# Mutating a nanobody against a HutD family protein

The target is a HutD family protein from Ignatzschineria.

Target sequence: MELIRYSALEEKPWKNGLGTTREIVIWPLDADLSNFEWRVSAASIIFPGHFSHYPEVSRSLGVLSGKSAELKLGETTKTLSYKGEILRFDGGDHAEVLSANGPVLDYNVMSRDKAVSHELNYVSLSKKALYTRRGDFTLITVFNACDLIVAGNVVPMAEFDSVLFKERDAVEFSFENDQDTVDMLVTEIWNEA

Starting nanobody, numbered sequentially rather than by an antibody scheme: QVQLVESGGGLVQAGGSLRLSCAASGFTSSTYNEAWFRRAPGKEREFVAAISWKGDYTFYTDSVKGRFTISRDHAKNTVSLQMNSLRPEDTAVYYCAAFRYIDLEGDDDFYWGQGTRVTVSA

A model of the two together, with the target as the first chain:
């Protein structure tokens, strides 16, 4: 498994100067925006405008922090909000920020339809409860500081840190913190056969 | 074809004011946001300010907040940058830019003007 420190991630500036993207994972590791199989990133929504088009890519959006934004996805208007509905759409369809209520740090999962599928969910896990991962890859991003407990090891995690489980990694793990639950975003990835 | 033409640059003493203008043409849609960037001698181009296509959102880099004002005139299809309380460190070539996509990790639908020079003398 691989631990990914949010604070160590490179902030890649947008050409328009309105924000940055942190790339949490890109797969394969040497891929770029033209040839990735799947990618997870965090970026701030602060300004109205269109999302870039990604034909034959499935997208899911969650929120790491902030309040809310109103999005147009195809012909429907949806609210993107903290621990609200995960918004799922085709990357080739129209997607647009209509308005933002303060900065929203989005959590963007993209998967190329011919390579993989993905499922993004908010998960609130009771401390010490076991999580059983299901995908060929599983990416866990934690909202707050906690300890990952896996295969007899304790791995400290800070706010927005991630852990990537690959096919041969542990299937079950738990978390510990000083709260009742550990809140996280979980991305399950399945290779298309 | 999208074209952006800046004007209003010049020489001004510290503490003075200038108003830059950006005339836009060739847009097939009214949904282009616009921004000002600047490049000081020996430095990389940096963001200054942005305005949404409706004119209802603005954003400024910290070093210009309270001194610079970006505005849009829909009737003239122009965006202006009012620069007050100018400092020698504001000396740069100022570029107008237009963009549609807010998550521009790529280069699509991003257009530059040719630039207008601003020199602020001590």
């Amino acid at each position: 498994m691989e631990l990914i420190r949010y604070s160590a991630l490179e902030e890649k500036p947008w050409k328009n100067g309105l924000g940055t993207t942190r790339e949490i994972v890109i797969w394969p590791l040497d891929a770029d925006l033209s040839n990735f199989e799947w990618r997870v990133s965090a970026a701030s929504i602060i300004f109205p405008g269109h999302f870039s088009h990604y034909p034959e890519v499935s997208r899911s959006l969650g929120v790491l922090s902030g309040k809310s934004a109103e999005l147009k996805l195809g012909e429907t208007t949806k609210t993107l909000s903290y621990k609200g509905e995960i918004l799922r759409f085709d990357g080739g369809d129209h997607a647009e920020v209509l308005s933002a209520n303060g900065p929203v740090l989005d959590y963007n999962v993209m998967s190329r339809d011919k390579a993989v599928s993905h499922e993004l969910n908010y998960v609130s896990l009771s401390k010490k409860a076991l999580y059983t991962r299901r995908g060929d890859f599983t990416l866990i991003t934690v909202f707050n500081a906690c300890d990952l407990i896996v295969a007899g090891n304790v791995v400290p995690m800070a706010e927005f840190d991630s852990v990537l489980f690959k096919e041969r990694d542990a299937v079950e793990f738990s978390f510990e913190n000083d709260q009742d639950t550990v809140d996280m975003l979980v991305t399950e990835i399945w290779n298309e056969a | 074809q999208v074209q952006l033409v800046e004007s209003g640059g010049g020489l001004v003493q510290a503490g003075g004011s200038l108003r830059l203008s950006c005339a836009a043409s060739g847009f097939t849609s009214s949904t282009y946001n616009e921004a000002w960037f600047r490049r000081a001698p020996g430095k990389e181009r940096e963001f200054v300010a942005a305005i949404s296509w409706k004119g209802d959102y603005t954003f400024y880099t910290d070093s210009v907040k309270g001194r610079f004002t970006i505005s849009r005139d829909h009737a003239k299809n122009t965006v202006s940058l009012q620069m007050n309380s100018l400092r020698p460190e504001d000396t740069a070539v100022y570029y107008c830019a237009a963009f549609r996509y807010i998550d521009l990790e790529g280069d699509d639908d991003f257009y530059w003007g040719q630039g207008t020079r601003v020199t602020v003398s001590a």

All structures and binding effects here are computed predictions, not measurements.

Round 1. Changing the binder's A to H at position 50, I to E at 51 and F to Y at 59 is predicted to weaken binding greatly. In the parent sequence, these CDR2 residues face the target's L18, I46 and F47, with A50 and F59 making most of the contact. The variant cannot be placed reliably, so crowding by histidine is only a guess. We keep the parent sequence.

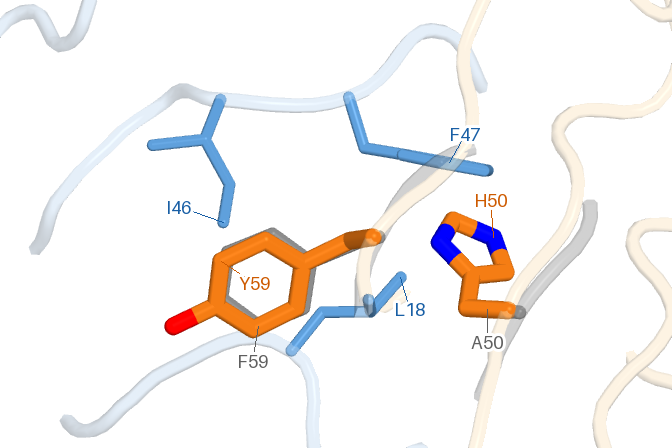
A to H at 50 and F to Y at 59, overlaid on the parent pose, with old side chains gray, new ones orange and target L18, I46 and F47 blue. These views use one predicted model apiece and draw its polar contacts as dashes; the discussion ignores those that don't recur across predictions.

Round 2. Were the binder to take on I to P at position 51, Y to H at 57 and F to H at 110, the expected result would be a large loss of binding. The parent's Y57 lies against target F47, P48 and S99, and its F110 against target K15 and N16. No dependable pose emerges to show which mutation does the damage, and all are dropped.

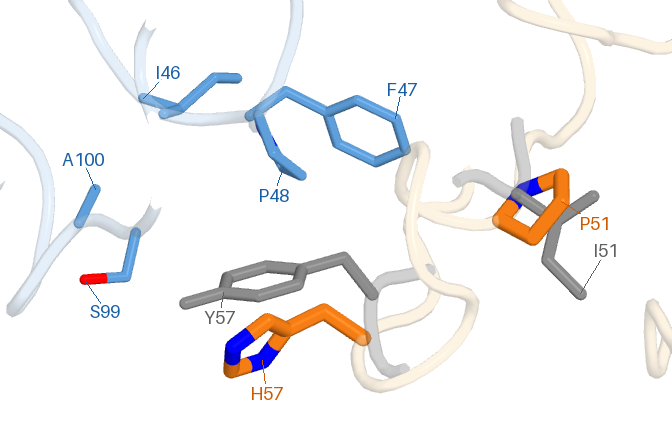
Y to H at 57 and I to P at 51, overlaid on the parent pose near target F47, P48, S99 and A100.

Round 3. A variant with N to D at position 33, T to V at 58 and F to L at 59 is set against the parent sequence, and its predicted binding is about the same. Binder residue 33 loses its hydrogen bond to the target's P48 backbone, but both D33 and L59 touch target F47. The binder's Y57 switches backbone partners from target A100 to I46. This patch seems to tolerate some rearrangement, though nothing is carried forward.

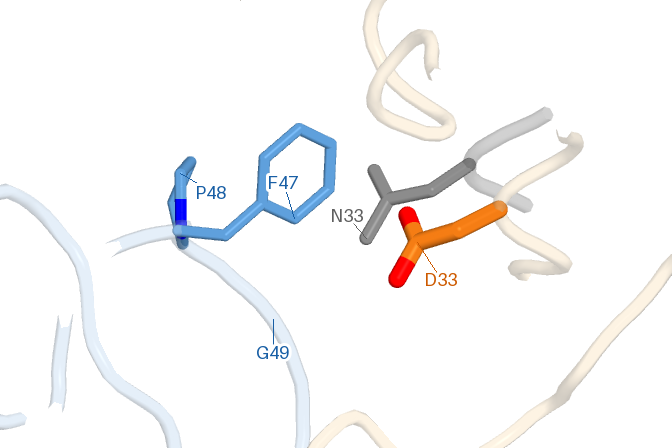
N to D at 33, beside target F47, P48 and G49.

Round 4. In our computational screen, N to Y at position 33, S to R at 52 and F to G at 110 weaken binding sharply. The binder's R52 only grazes target F47 and P48, where serine fitted closely, and glycine gives up target K15 and N16. The pose shifts, drawing binder A50, F59 and F99 off target L18. That lost hydrophobic cover may contribute, and the variant is discarded.

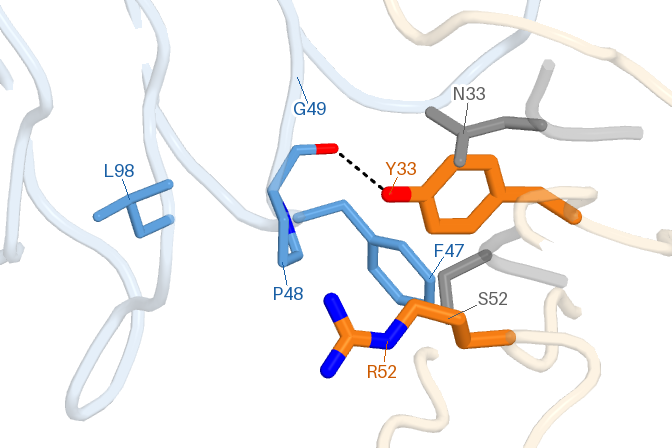
N to Y at 33 and S to R at 52, with target F47, P48 and L98.

Round 5. With T to D at position 31, D to E at 103 and E to Y at 105, the modelled result is an improvement in binding. In CDR3, residue 103 leaves target F51 and S52 to lie against W14 and hydrogen-bond to T21. Binder residue 105 trades a salt bridge with target R39 for packing along K12, P13 and W14, plus a hydrogen bond to T21. Binder residue 31 still only brushes target H50, so engaging W14 and T21 is the likelier benefit. All three mutations enter the parent sequence.

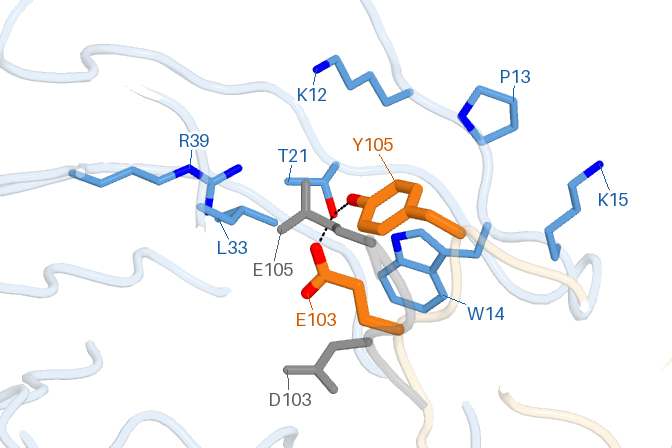
D to E at 103 and E to Y at 105, with target K12, P13, W14, T21 and R39.

Round 6. Reverting E to D at position 103 gives predicted binding far inferior to that of the new parent sequence. Aspartate returns to target F51 and S52, abandoning W14 and T21, while binder Y105 slips off target K12. The charge is unchanged, so glutamate's extra methylene probably supplies the reach needed in this background. The binder keeps E103.

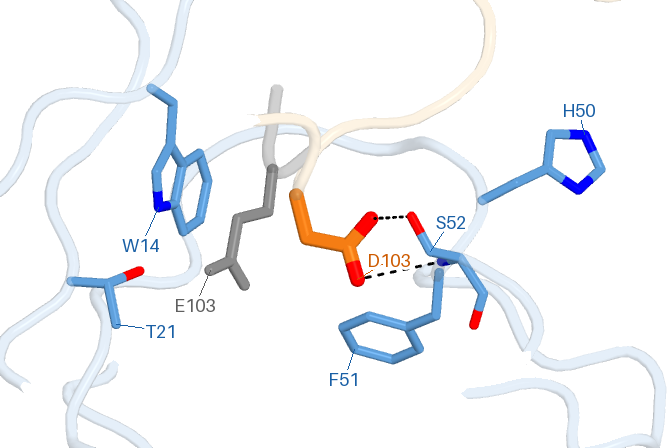
E to D at 103, with target W14, T21, F51 and S52.

Round 7. Together, F to N at position 59, Y to T at 101 and E to T at 103 are predicted to weaken binding severely. Asparagine finds backbone hydrogen bonds at target I46 and G102, but neither threonine makes much contact. Losing the glutamate's hold on target W14 and T21 fits the previous result, although the other mutations may share the cost. None is retained.

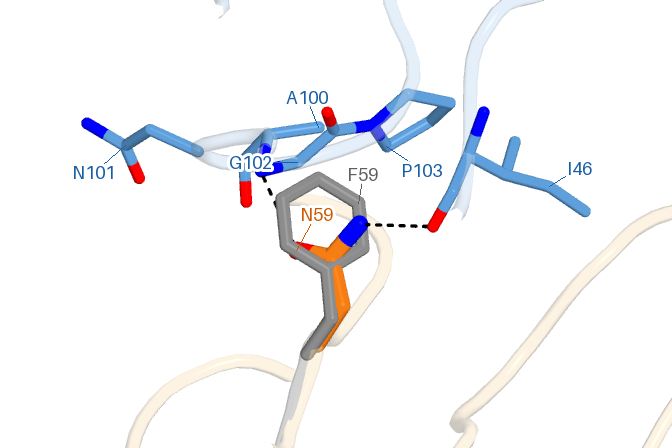
F to N at 59 near target I46 and G102, with the parent overlaid on the new pose.

Round 8. Were we to change R to T at position 100, Y to V at 101 and I to Y at 102, we would expect a large loss of binding. Valine gives up packing along target H50 to S52. The new tyrosine adds contacts with target W14, I45 and V97, yet binder F99 leaves target N16 and binder Y105 leaves target K12. Accommodating the ring may displace the rest of CDR3. The parent sequence stands.

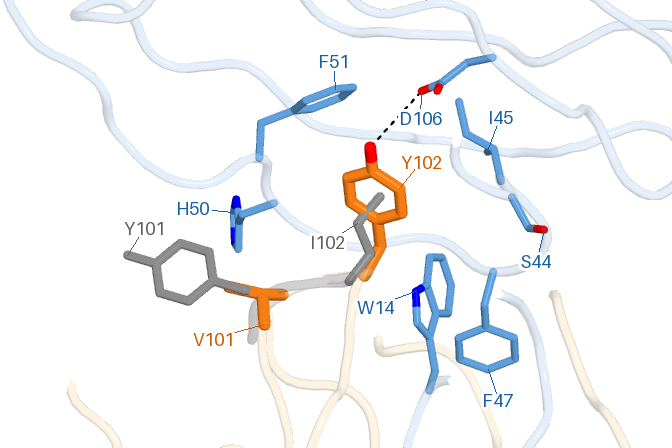
I to Y at 102 and Y to V at 101, with target W14, I45, H50 and F51.

Round 9. The variant carrying W to R at position 53, R to L at 100 and G to S at 106 is compared with the parent sequence, and its computed binding is superior. Where tryptophan had no consistent partner, R53 in CDR2 forms a salt bridge with E96 on a target strand. Leucine preserves the main-chain hydrogen bond to target H50 and also packs against it, while serine scarcely meets target K15. Either new contact could explain the gain, and we adopt all three mutations.

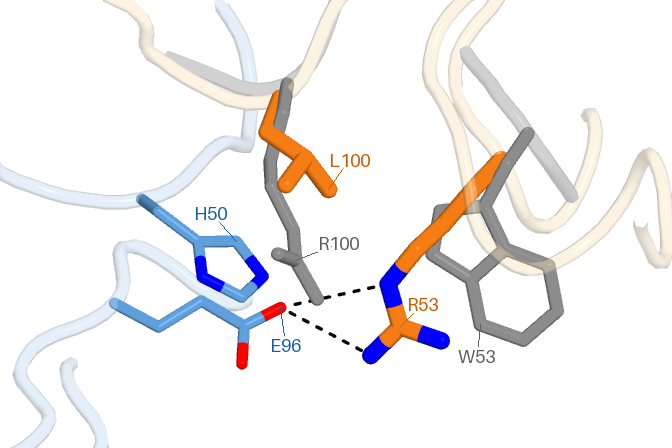
R to L at 100 and W to R at 53, with target H50 and E96.

Round 10. The screen predicts that L to N at position 100, L to D at 104 and F to L at 110 weaken binding greatly. Binder positions 100 and 110 keep their partners, but residue 104 loses its main-chain bond to target K15 and its packing on N16. Binder F47 and I102 also release target N16, and binder E103 leaves target W14. A loosened grip on this target loop is a plausible cause, and we set the variant aside.

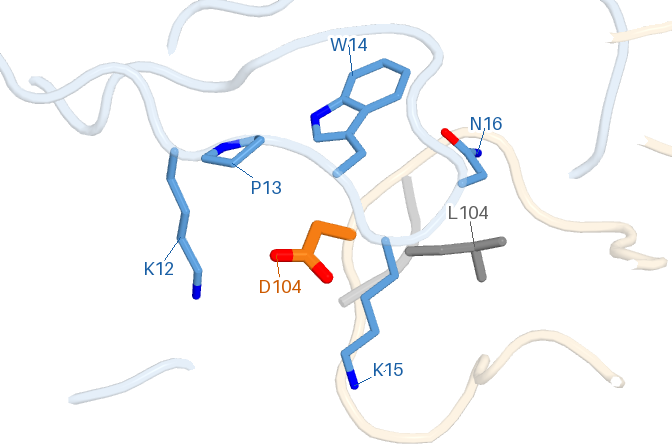
L to D at 104, beside target K12 through N16.

Round 11. Introducing Y to L at position 57, I to F at 102 and E to F at 103 would bring a steep loss of predicted binding. Leucine retains target F47 but loses P48, S99 and the hydrogen bond to A100. Both phenylalanines reach target W14, while hydrogen bonds to target H50 and T21 disappear. Added hydrophobic contact apparently fails to repay these losses, so the parent sequence stays.

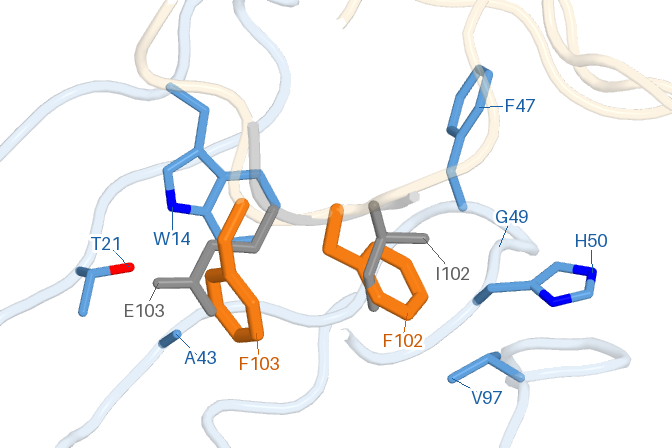
I to F at 102 and E to F at 103, with target W14, T21, A43 and H50.

Round 12. Set against the parent sequence, a variant with I to P at position 51, S to I at 52 and L to G at 104 is predicted to bind far less well. Glycine keeps the main-chain bond to target K15 but has no side chain to cover N16. The links from binder R53 to target E96 and from binder E103 to target T21 also break. Proline may distort CDR2, but its effect is not isolated, and all three are dropped.

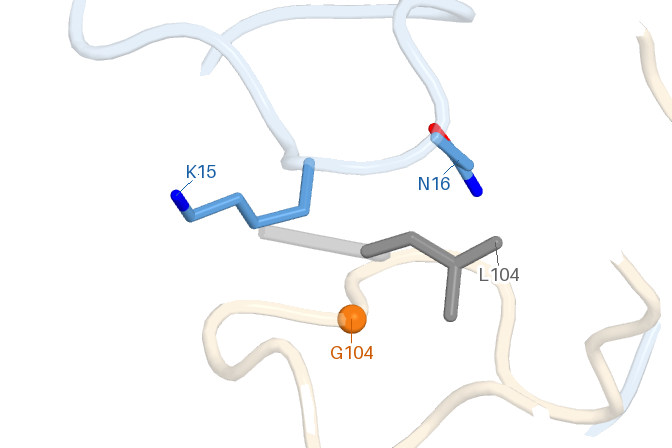
L to G at 104, with target K15 and N16.

Round 13. Mutating F to Q at position 59, Y to N at 101 and D to W at 107 is predicted to leave binding essentially unchanged. Glutamine holds only target L18, and residue 101 loses its packing along target H50 to H53, though its backbone bonds to target N16. Tryptophan settles against target K15. Either the old rings are dispensable or the new contacts compensate. We stay with the parent sequence.

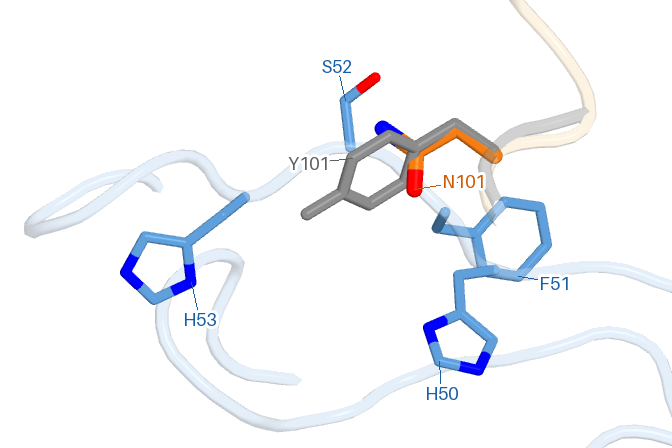
Y to N at 101, beside target H50 through H53.

Round 14. Were the binder to acquire A to S at position 50, I to G at 51 and S to Y at 106, the computed result would be much weaker binding. The contacts explain little: binder S50 gains a hydrogen bond to the target's N16 backbone, and binder Y57 loses target S99. Isoleucine at 51 may support the nanobody's own fold in a way glycine cannot. Nothing is kept.

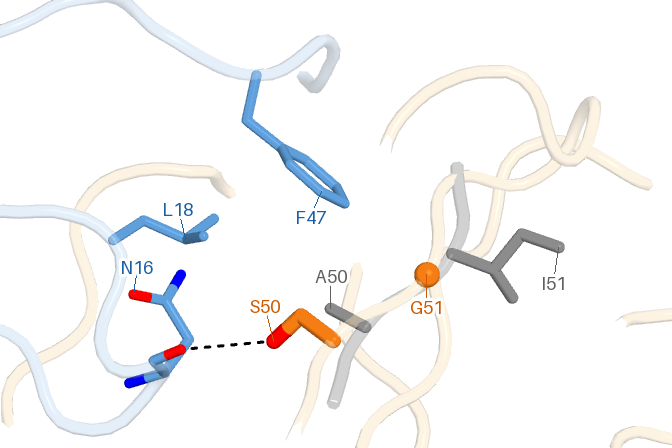
A to S at 50 and I to G at 51, with target N16, L18 and F47.

Round 15. The variant with I to R at position 102 is weighed against the parent sequence, and its modelled binding is stronger. Arginine preserves the backbone hydrogen bonds to target N16 and H50 and the packing on G49 and F51. It also reaches the target's W14, hydrogen-bonds to its S44 backbone and forms a salt bridge with its D106. The site appears to suit a long, flexible stem with a positive tip. This mutation joins the parent sequence.

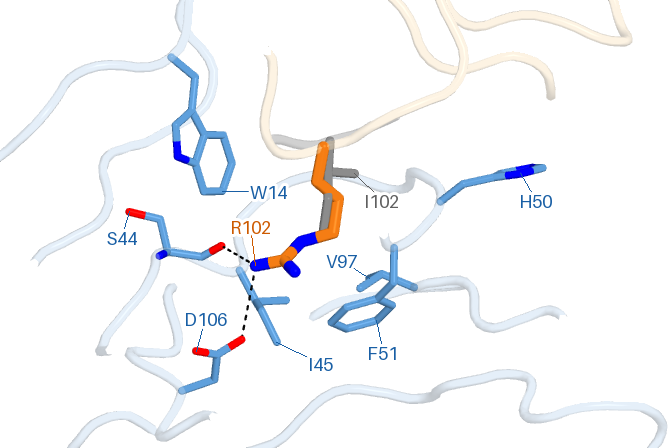
I to R at 102, with target W14, S44, H50, F51 and D106.

Round 16. In the calculations, N to G at position 33, F to G at 99 and D to I at 107 weaken binding drastically. The parent's N33 meets target F47 and P48, its F99 covers target N16 and L18, and its D107 pairs with target K15. Replacing all three presumably removes too much support, though there is no reliable pose to confirm this. The variant is rejected.

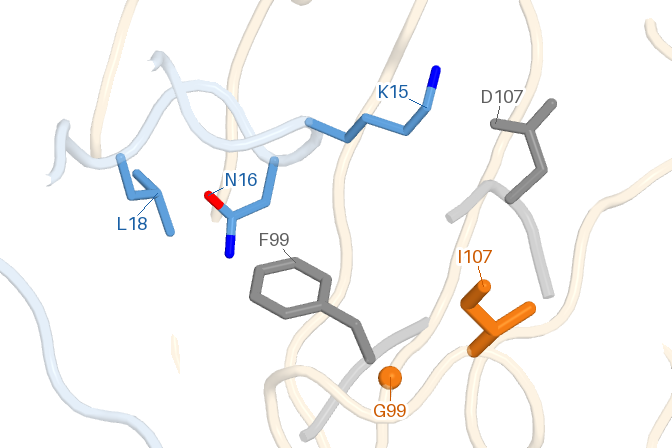
D to I at 107 and F to G at 99, overlaid on the parent pose near target K15, N16 and L18.

Round 17. Taking on I to L at position 51, F to H at 99 and R to K at 102 would cost the binder much of its predicted binding. Lysine keeps the charge but lacks arginine's broad hydrogen-bonding group, and histidine is a more polar neighbour for target L18. With no trustworthy pose, these remain chemical guesses. The parent sequence is unchanged.

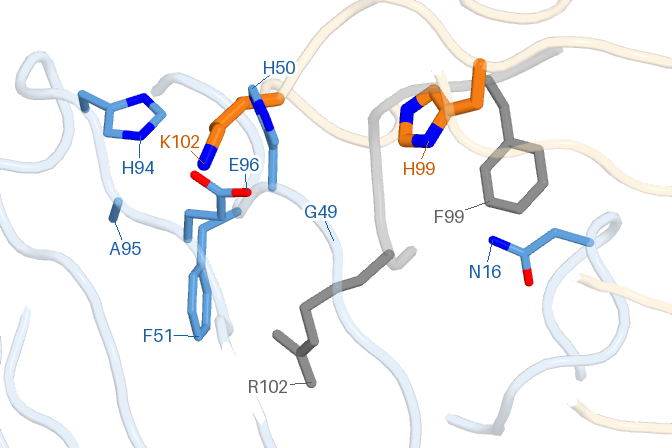
R to K at 102 and F to H at 99, overlaid on the parent pose near target N16, H50, F51 and E96.

Round 18. With F to W at position 99 alone, predicted binding is inferior to that of the parent sequence. Tryptophan still touches target N16 and L18, but binder F47, Y101 and L104 each lose a contact with that asparagine. The larger ring probably crowds its neighbours, so phenylalanine stays.

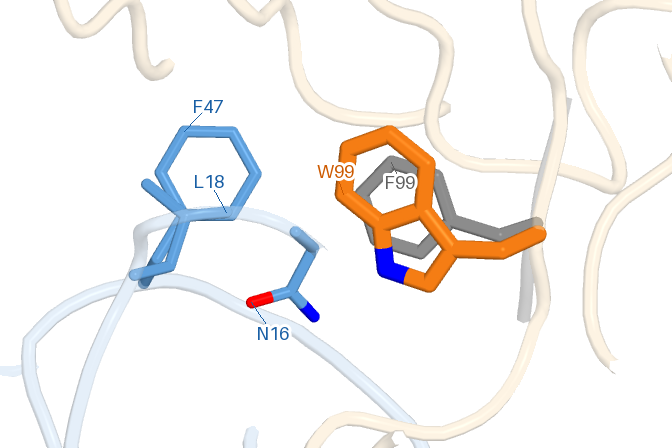
F to W at 99, with target N16, L18 and F47.

The best design is the one from round 15, which carries D31, R53, L100, R102, E103, Y105 and S106. It is predicted to bind far better than the starting nanobody, and its interface is modelled with confidence.

Final sequence: QVQLVESGGGLVQAGGSLRLSCAASGFTSSDYNEAWFRRAPGKEREFVAAISRKGDYTFYTDSVKGRFTISRDHAKNTVSLQMNSLRPEDTAVYYCAAFLYRELYSDDDFYWGQGTRVTVSA

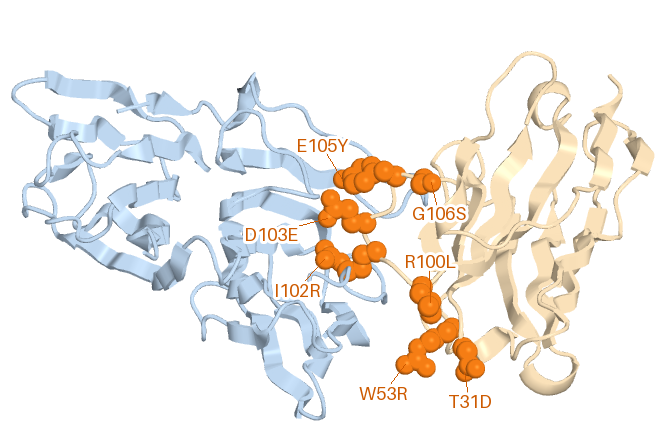
The final complex, with the target pale blue, the binder pale orange and side chains that differ from the start as orange spheres.

The predictions favor a CDR3 that holds two target loops, one around W14 to N16 and the other around H50. Single mutations give the firmest guidance for the binder: arginine at 102 to reach target S44 and D106, glutamate over aspartate at 103 to reach target W14 and T21, and phenylalanine over tryptophan at 99 beside target N16 and L18. Arginine at 53 facing target E96, leucine at 100 against target H50 and tyrosine at 105 along target K12 and W14 are supported only as parts of combinations.

The models also favor keeping the binder's small A50 and S52 and aromatic Y57 around target F47, its L104 and F110 against target N16, and its I51 despite little target contact, though this evidence too comes from grouped mutations. Binder positions 59 and 101 show some latitude. The changes to avoid are those that accompany large predicted losses: proline or glycine at 51, aromatic rings at 102, shorter side chains at 103, and combinations that strip packing from the target's W14 to L18 loop.